# Side-chain replacements in a minibinder for a MarR-type protein

A phenylalanine on one of the target's helices lies among several hydrophobic side chains of the starting binder. The target is an HTH MarR-type domain-containing protein from Bacillota, and the binder is a 64-residue miniprotein with two helices joined by a loop.

Target sequence: MFERDQIKVHGFTTSQCYCLLELRNKDGMPMNDLSVKMNLNSSTMTRIVDTLVRDGYIDREKDQQDRRIVIVKLTAKGEASANELSQHLDAYYSNILSHLPVGEIDEVFRSVSHLIAAFEKANPNCC

Starting binder: SSVIKMMIKVLKKIGKAAAEIIIRIEENDDSDEESIMKQIMKDMKEIRELLDELFEMIEEERSQ

Modelled complex:
């Protein structure tokens, strides 16, 4: 079962979930910073935020020092939802980890590290 | 169990990297292939850095 299926059961799209998680436990952030963190263009990010503002999860306000900057912050409802999503993702990945053989867990993570290193060597300008 | 928490953190970073693709599809974001590939390579670097931290934590536990 993909992480996406867990998110949809809780009533959010993947986009909405990760937007809430990026803002979780923070004192707001500029909209442009959120776009960068999510790797989305500004028009896409604005659409996602508009929906979450309309549904009561996000507040928008202009920065006091530069009114061209839009600050986005979770509401209390948004923070509660983000905490719930975070807990469910933690549980989802804890369950995946529990299906690995106890004596082989370190080897699984080391094998992933070896594969990443191989990709990096094949693409020396990537880093 | 700080090692187990770090393992979960690595898995969550892998899952988030995969979710970035799903989000672009969901939202019809018009990012080009080169931008997507650069982000994938950045995510792999971040995952490797977390893995290095994980192995340092494992080594420290075994040396105590």
């Amino acid at each position: 079962m993909f992480e996406r299926d867990q998110i949809k059961v809780h009533g959010f799209t993947t986009s909405q979930c990760y937007c809430l998680l990026e803002l979780r436990n923070k004192d707001g952030m500029p909209m442009n910073d959120l776009s960068v963190k999510m790797n989305l263009n500004s028009s896409t990010m604005t659409r996602i935020v508009d929906t979450l503002v309309r549904d009561g999860y996000i507040d928008r306000e202009k920065d006091q020092q530069d009114r061209r900057i839009v600050i986005v912050k979770l509401t209390a409802k948004g923070e509660a939802s983000a905490n719930e999503l975070s807990q469910h993702l933690d549980a989802y990945y804890s369950n995946i980890l529990s299906h690995l053989p106890v004596g082989e867990i370190d080897e699984v993570f080391r094998s992933v590290s070896h594969l990443i290193a191989a990709f990096e060597k094949a693409n020396p300008n990537c880093c | 169990s700080s090692v187990i928490k770090m393992m979960i953190k690595v898995l969550k970073k892998i899952g988030k990297a995969a979710a970035e693709i799903i989000i672009r599809i969901e939202e019809n974001d018009d990012s080009d292939e080169e931008s997507i590939m650069k982000q994938i390579m950045k995510d792999m670097k971040e995952i490797r850095e977390l893995l290095d931290e994980l192995f340092e934590m494992i080594e420290e536990e075994r040396s105590q």

All structures and binding effects here come from computation, not from measurement. Each design makes one replacement in the binder and is compared with the baseline, the best design so far, which at first is the starting binder.

## Aspartate 29 to threonine

Q: What does aspartate 29 to threonine do in the binder's loop?

A: Computed binding stays about level. Asp29 hydrogen-bonds to the target's Asn41 and Thr44 and rests against Leu40, whereas threonine only grazes Thr44. These loop contacts appear dispensable.

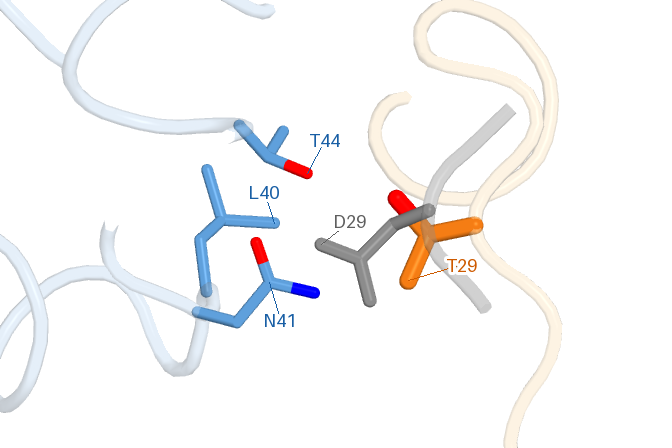
Aspartate 29 to threonine, with the old side chain gray, the new one orange, and the target's Leu40, Asn41 and Thr44 blue. These views use one predicted model apiece and draw its polar contacts as dashes; the text follows the consensus of the predictions, so the two can differ.

## Isoleucine 47 to valine

Q: How does isoleucine 47 to valine fare in the second helix?

A: The replacement is predicted to be tolerated. Valine is one carbon smaller but still reaches the target's Ile116, preserving the hydrophobic contact.

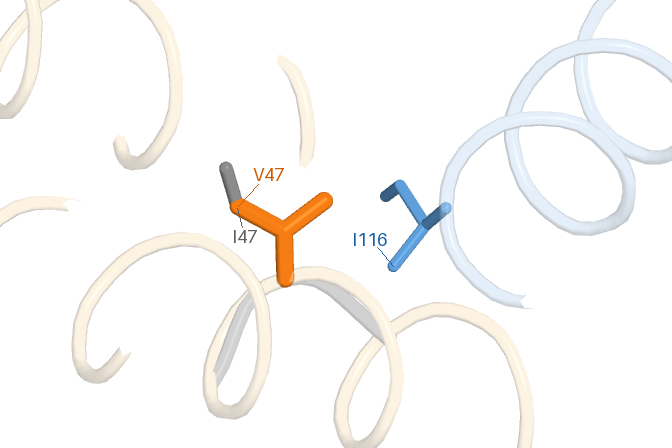
Isoleucine 47 to valine, beside the target's Ile116.

## Leucine 51 to tyrosine

Q: What follows from leucine 51 to tyrosine, one turn along?

A: It is expected to hurt. Leu51 nestles against the target's Phe109, Val112 and Ser113. Tyrosine keeps these partners and adds Ile116, but its rigid, hydroxyl-tipped ring probably fits the space less well.

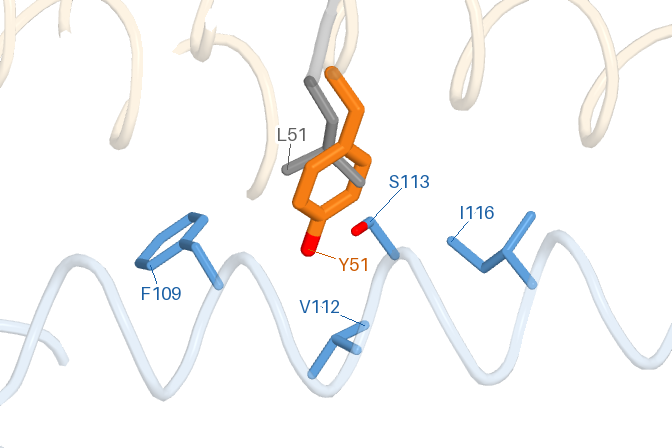
Leucine 51 to tyrosine, with the target's Phe109, Val112, Ser113 and Ile116.

## Glycine 15 to methionine

Q: What is the effect of glycine 15 to methionine in the first helix?

A: Computed binding goes down. Glycine only skims the target's Glu3, Tyr18 and Tyr93, while methionine presses against Glu3 and Tyr93. Farther along, the binder's Glu26 loses backbone hydrogen bonds to the target's Thr14 and Ser15. The added bulk may keep the helix from settling close.

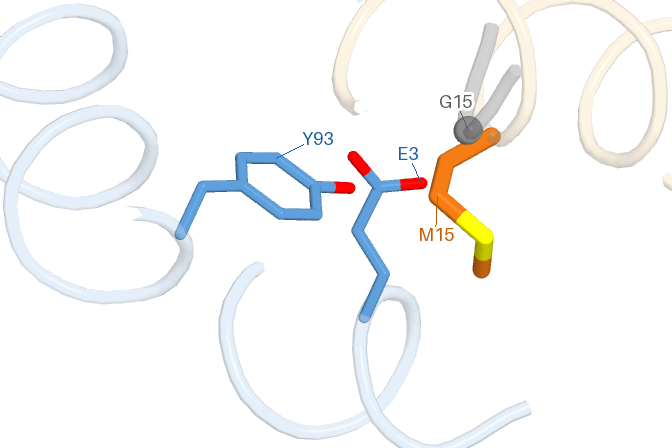
Glycine 15 to methionine, near the target's Glu3 and Tyr93.

## Phenylalanine 55 to tyrosine

Q: Does phenylalanine 55 to tyrosine change anything in the second helix?

A: The replacement is predicted to be damaging. Phe55 lies against the target's Phe109 and Arg110. Tyrosine stays with Arg110 and hydrogen-bonds to its backbone, but leaves Phe109. The new bond seemingly fails to repay the lost aromatic contact.

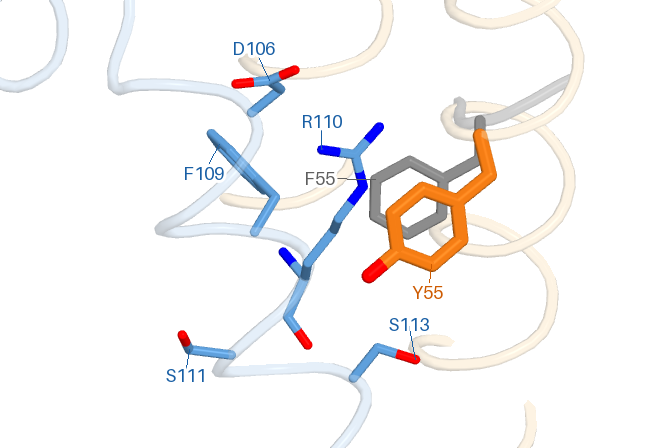
Phenylalanine 55 to tyrosine, with target residues including Phe109, Arg110 and Ser113.

## Arginine 62 to histidine

Q: What does arginine 62 to histidine do near the binder's end?

A: Little change in binding is predicted. Arginine forms a salt bridge with the target's Asp106, and histidine finds no lasting partner. An ion pair at the edge of an interface competes with water, which may explain its small contribution.

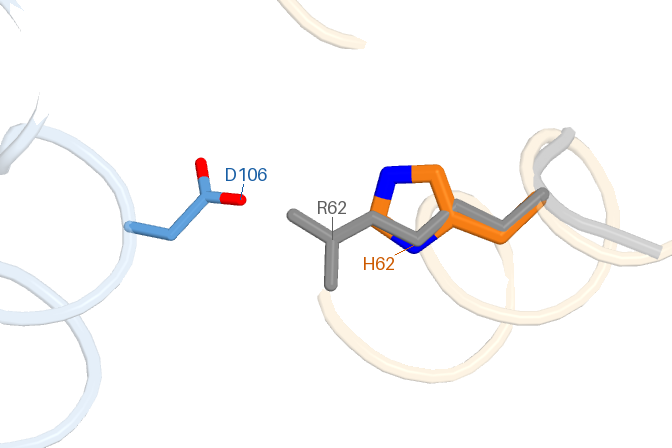
Arginine 62 to histidine, near the target's Asp106.

## Arginine 24 to leucine

Q: How does arginine 24 to leucine fare late in the first helix?

A: It is expected neither to help nor to hurt. Arginine hydrogen-bonds to the backbone of the target's Asn39. Leucine cannot make that bond and merely brushes the residue, so the bond seems optional.

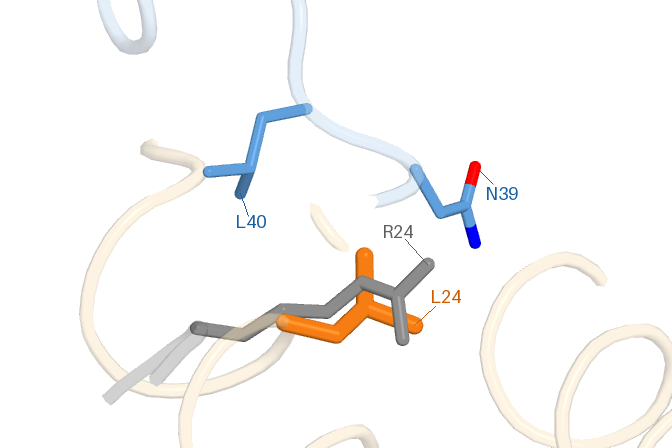
Arginine 24 to leucine, beside the target's Asn39 and Leu40.

## Leucine 51 to serine

Q: What happens with leucine 51 to serine?

A: This is predicted to diminish binding. Small, polar serine loses leucine's hold on the target's Phe109, Val112 and Ser113. Together with the tyrosine result, this suggests a space suited to a medium-sized hydrophobic side chain.

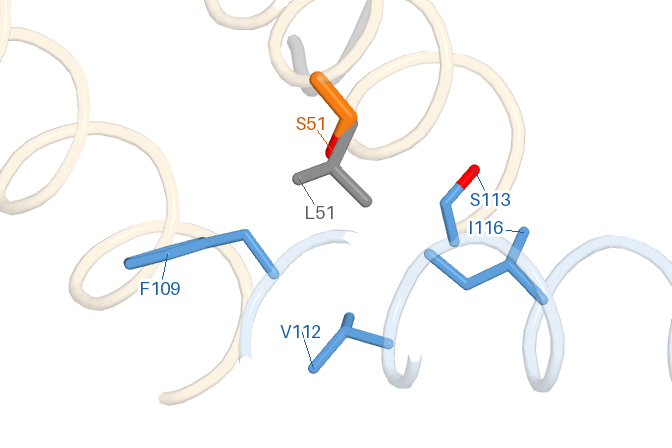
Leucine 51 to serine, with the target's Phe109, Val112, Ser113 and Ile116.

## Glutamate 27 to leucine

Q: What comes of glutamate 27 to leucine, just before the loop?

A: Computed binding hardly moves. Leucine gives up glutamate's hydrogen bond to the target's Ser15, but still lies against Thr44 and Ile48, and the backbone bond to the target's Arg47 survives. The negative charge appears unnecessary.

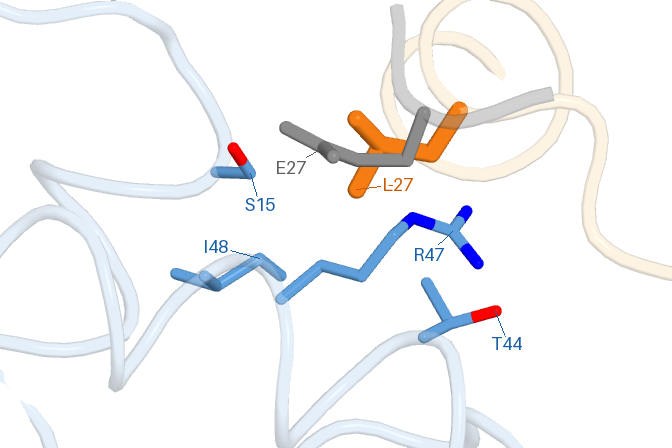
Glutamate 27 to leucine, among the target's Ser15, Thr44, Arg47 and Ile48.

## Isoleucine 22 to tyrosine

Q: How does isoleucine 22 to tyrosine affect the first helix's interface?

A: The replacement is predicted to be neutral. Tyrosine keeps isoleucine's contact with the target's Thr14 and also reaches Arg4, while the binder's Glu26 loses its hold on Thr14. Gain and loss may offset each other.

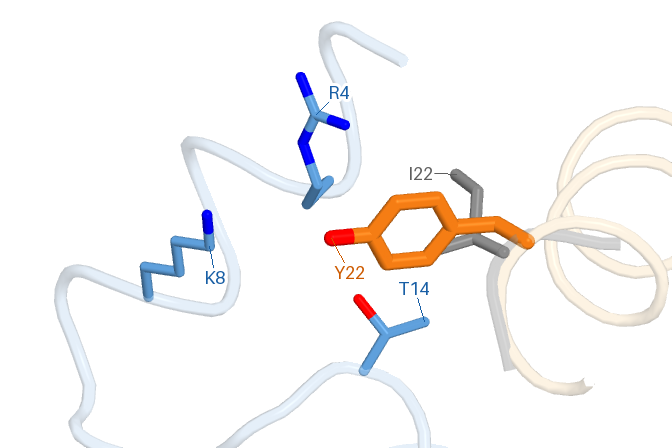
Isoleucine 22 to tyrosine, with the target's Arg4, Lys8 and Thr14.

## Isoleucine 23 to phenylalanine

Q: What does isoleucine 23 to phenylalanine do next door?

A: Predicted binding is essentially unchanged. Both side chains meet the target's Thr14, Ser15, Tyr18 and Leu40, and the ring extends to Met38. There seems to be room for either hydrophobic shape.

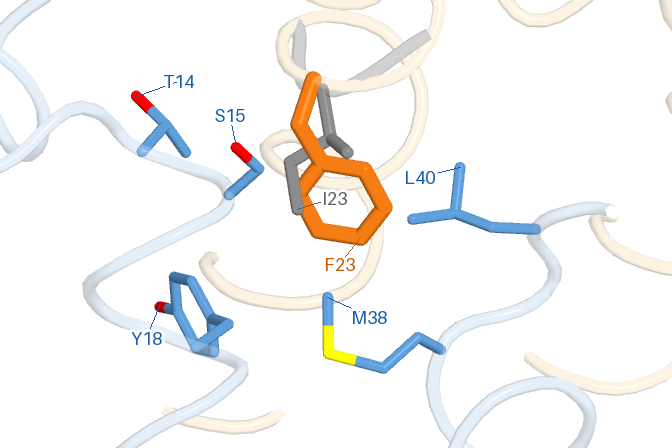
Isoleucine 23 to phenylalanine, among the target's Thr14, Ser15, Tyr18, Met38 and Leu40.

## Alanine 19 to valine

Q: What is the result of alanine 19 to valine, midway along the first helix?

A: It is predicted to be tolerated. Alanine touches the target's Tyr18, and valine adds Thr14, although the binder's Glu26 loses some bonding to Thr14 and Ser15. Slightly more bulk apparently fits, without benefit.

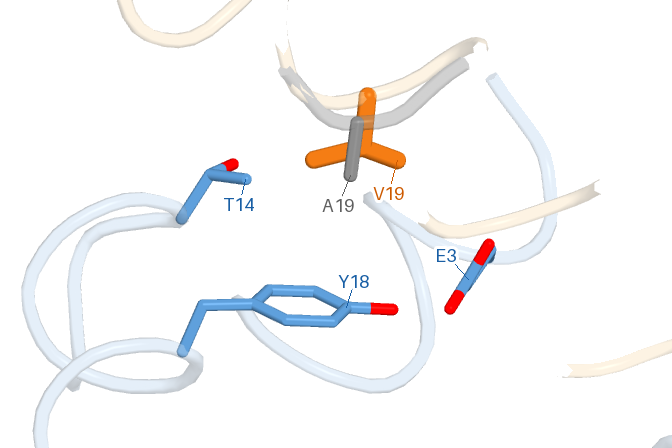
Alanine 19 to valine, near the target's Glu3, Thr14 and Tyr18.

## Glutamate 26 to asparagine

Q: What happens with glutamate 26 to asparagine near the first helix's end?

A: Computed binding holds roughly steady. Glutamate hydrogen-bonds to the side chains and backbone of the target's Thr14 and Ser15, whereas the shorter asparagine makes no persistent contact. That network evidently adds little overall, so its erosion in earlier designs is a poor explanation for their outcomes.

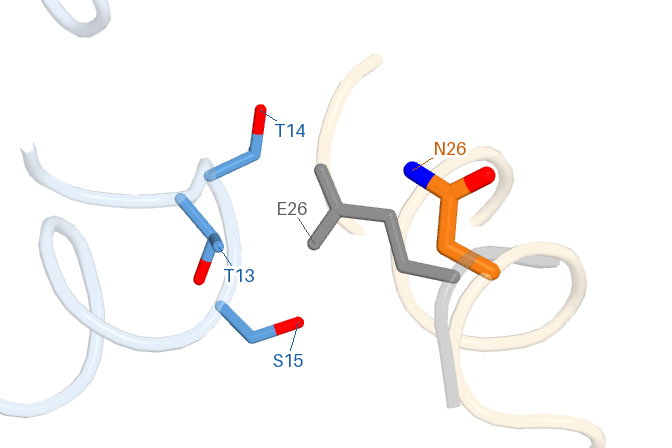
Glutamate 26 to asparagine, beside the target's Thr13, Thr14 and Ser15.

## Aspartate 30 to glutamate

Q: How does aspartate 30 to glutamate fare in the loop?

A: No real effect on binding is expected. Aspartate hydrogen-bonds to the target's Asn41, while the longer glutamate keeps the charge but makes only glancing contact. This loop bond also looks expendable.

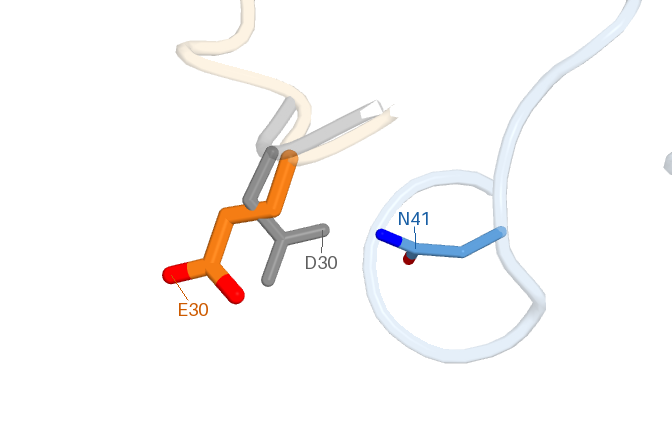
Aspartate 30 to glutamate, near the target's Asn41.

## Valine 10 to methionine

Q: What does valine 10 to methionine do early in the first helix?

A: Computed binding drops. Both side chains touch the target's Phe109, so the contacts do not explain the result. The longer, flexible methionine may fit less neatly among the binder residues gathered around that ring.

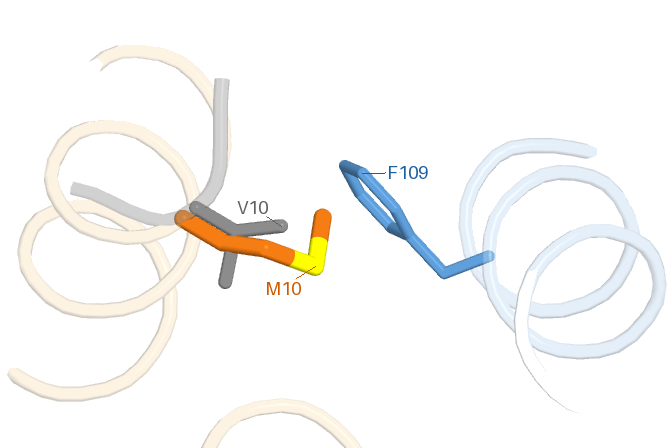
Valine 10 to methionine, against the target's Phe109.

## Isoleucine 8 to leucine

Q: What follows from isoleucine 8 to leucine in the same helix?

A: The replacement is predicted to make little difference. Isoleucine meets the target's Ser94, and leucine, its differently branched isomer, also reaches Tyr93 and Leu97. Either shape appears to serve.

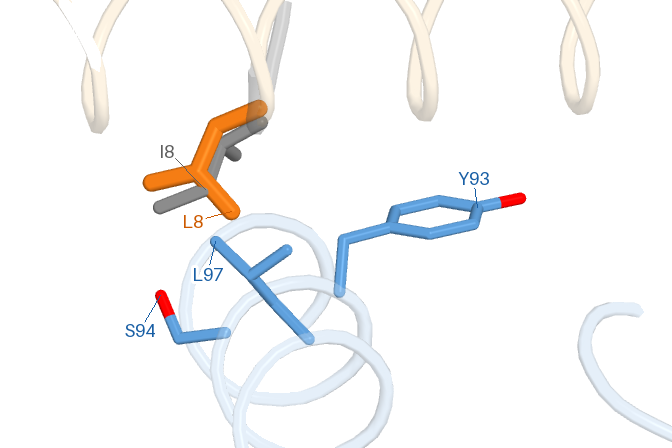
Isoleucine 8 to leucine, with the target's Tyr93, Ser94 and Leu97.

## Arginine 62 to alanine

Q: What is the effect of arginine 62 to alanine?

A: Computed binding remains much the same. Alanine gives up the salt bridge to the target's Asp106 and puts nothing in its place. As with histidine, the bridge appears to matter little.

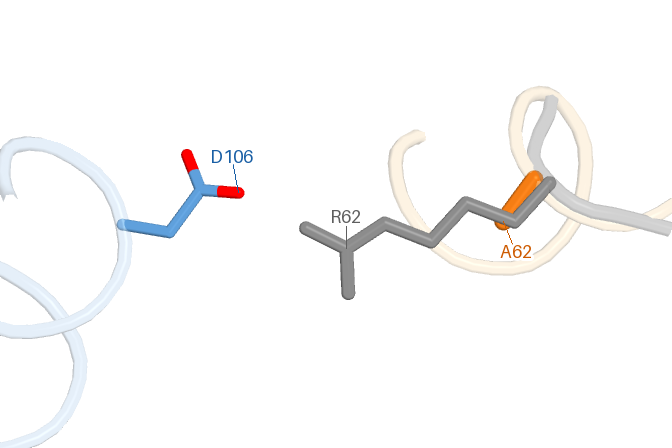
Arginine 62 to alanine, near the target's Asp106.

## Glutamate 26 to phenylalanine

Q: What happens with glutamate 26 to phenylalanine?

A: It is predicted to boost binding, and this design becomes the baseline. Phenylalanine loses glutamate's bonds to the target's Thr14 and Ser15 and makes no stable contact itself, so its own contacts do not explain the gain. Nor does removing the charge suffice, since asparagine was neutral.

The effect may be indirect, because the binder's Asn28 now rests on the target's Leu40 and hydrogen-bonds to the backbone of Asn41. Meanwhile, the binder's Glu20 ends up close to the target's like-charged Glu22.

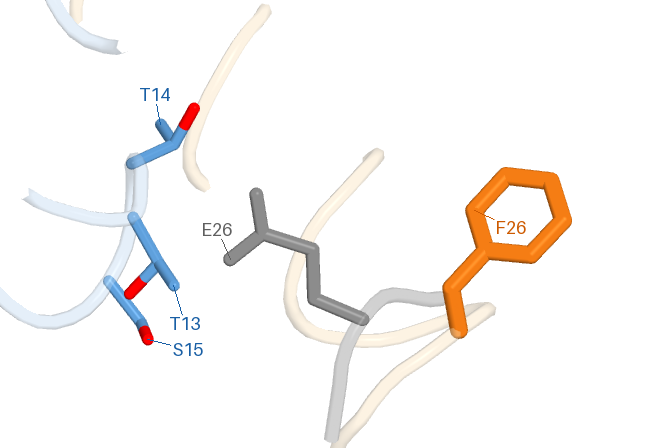
Glutamate 26 to phenylalanine, beside the target's Thr13, Thr14 and Ser15.

## Glutamate 20 to tyrosine

Q: With Phe26 in the baseline, how does glutamate 20 to tyrosine fare in the first helix?

A: It is expected to help, and the replacement is kept. Glutamate holds a negative charge near the target's Glu22. Tyrosine instead hydrogen-bonds to Glu22 and lies against it, Tyr18 and Met38. Relief of repulsion and the new contacts probably both contribute, though this design cannot separate them.

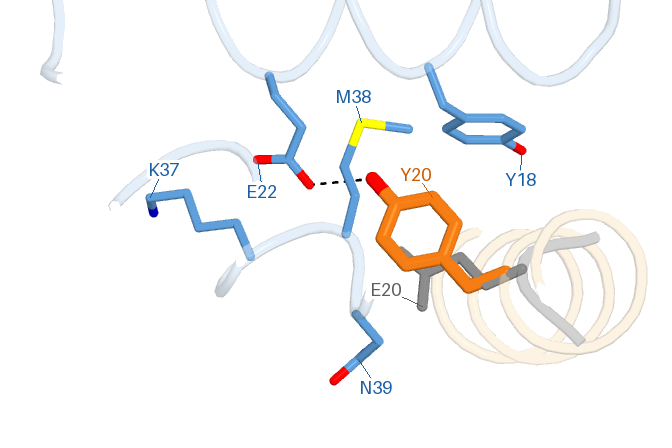
Glutamate 20 to tyrosine, with the target's Tyr18, Glu22, Lys37, Met38 and Asn39.

## The resulting binder

The best design overall carries glutamate 26 to phenylalanine and glutamate 20 to tyrosine. It is predicted to bind better than the starting binder, and its interface is modelled with confidence.

Final binder: SSVIKMMIKVLKKIGKAAAYIIIRIFENDDSDEESIMKQIMKDMKEIRELLDELFEMIEEERSQ

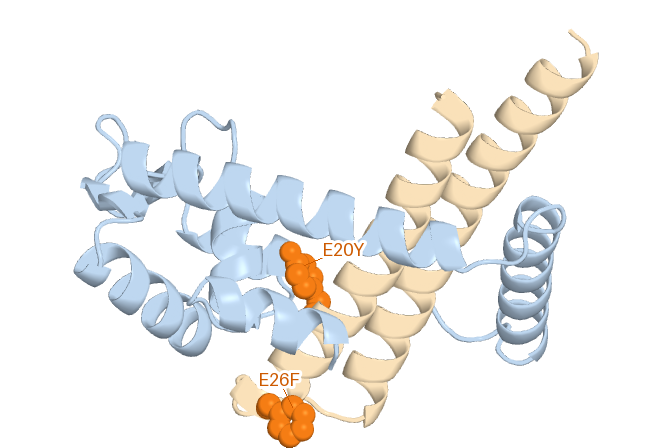
The final complex, with the target pale blue, the binder pale orange, and the side chains that differ from the start as orange spheres.

## What this target wants from a binder

The predictions favor a closely fitted hydrophobic surface around the target's Phe109, with valine at binder position 10, leucine at 51 and phenylalanine at 55. The binder's Met7, Leu11 and Leu54 also touch that ring, though they were never varied. Glycine is preferred to methionine at binder position 15, where space seems limited.

Further along the first helix, the predictions favor tyrosine at binder position 20, which offers a ring to the target's Tyr18 and Met38 and a hydrogen bond to Glu22. They also favor phenylalanine at 26, for reasons that remain unclear.

Binder positions 8, 19, 22, 23 and 47 accept the other hydrophobic or aromatic side chains tried, with no predicted gain. The polar side-chain contacts at 24, 27, 29, 30 and 62 can each be given up at little computed cost.

The predictions argue against a negative charge facing the target's Glu22, methionine at binder position 10 or 15, tyrosine at 51 or 55, and a small polar residue at 51. Near Phe109, they favor a good fit over extra contacts.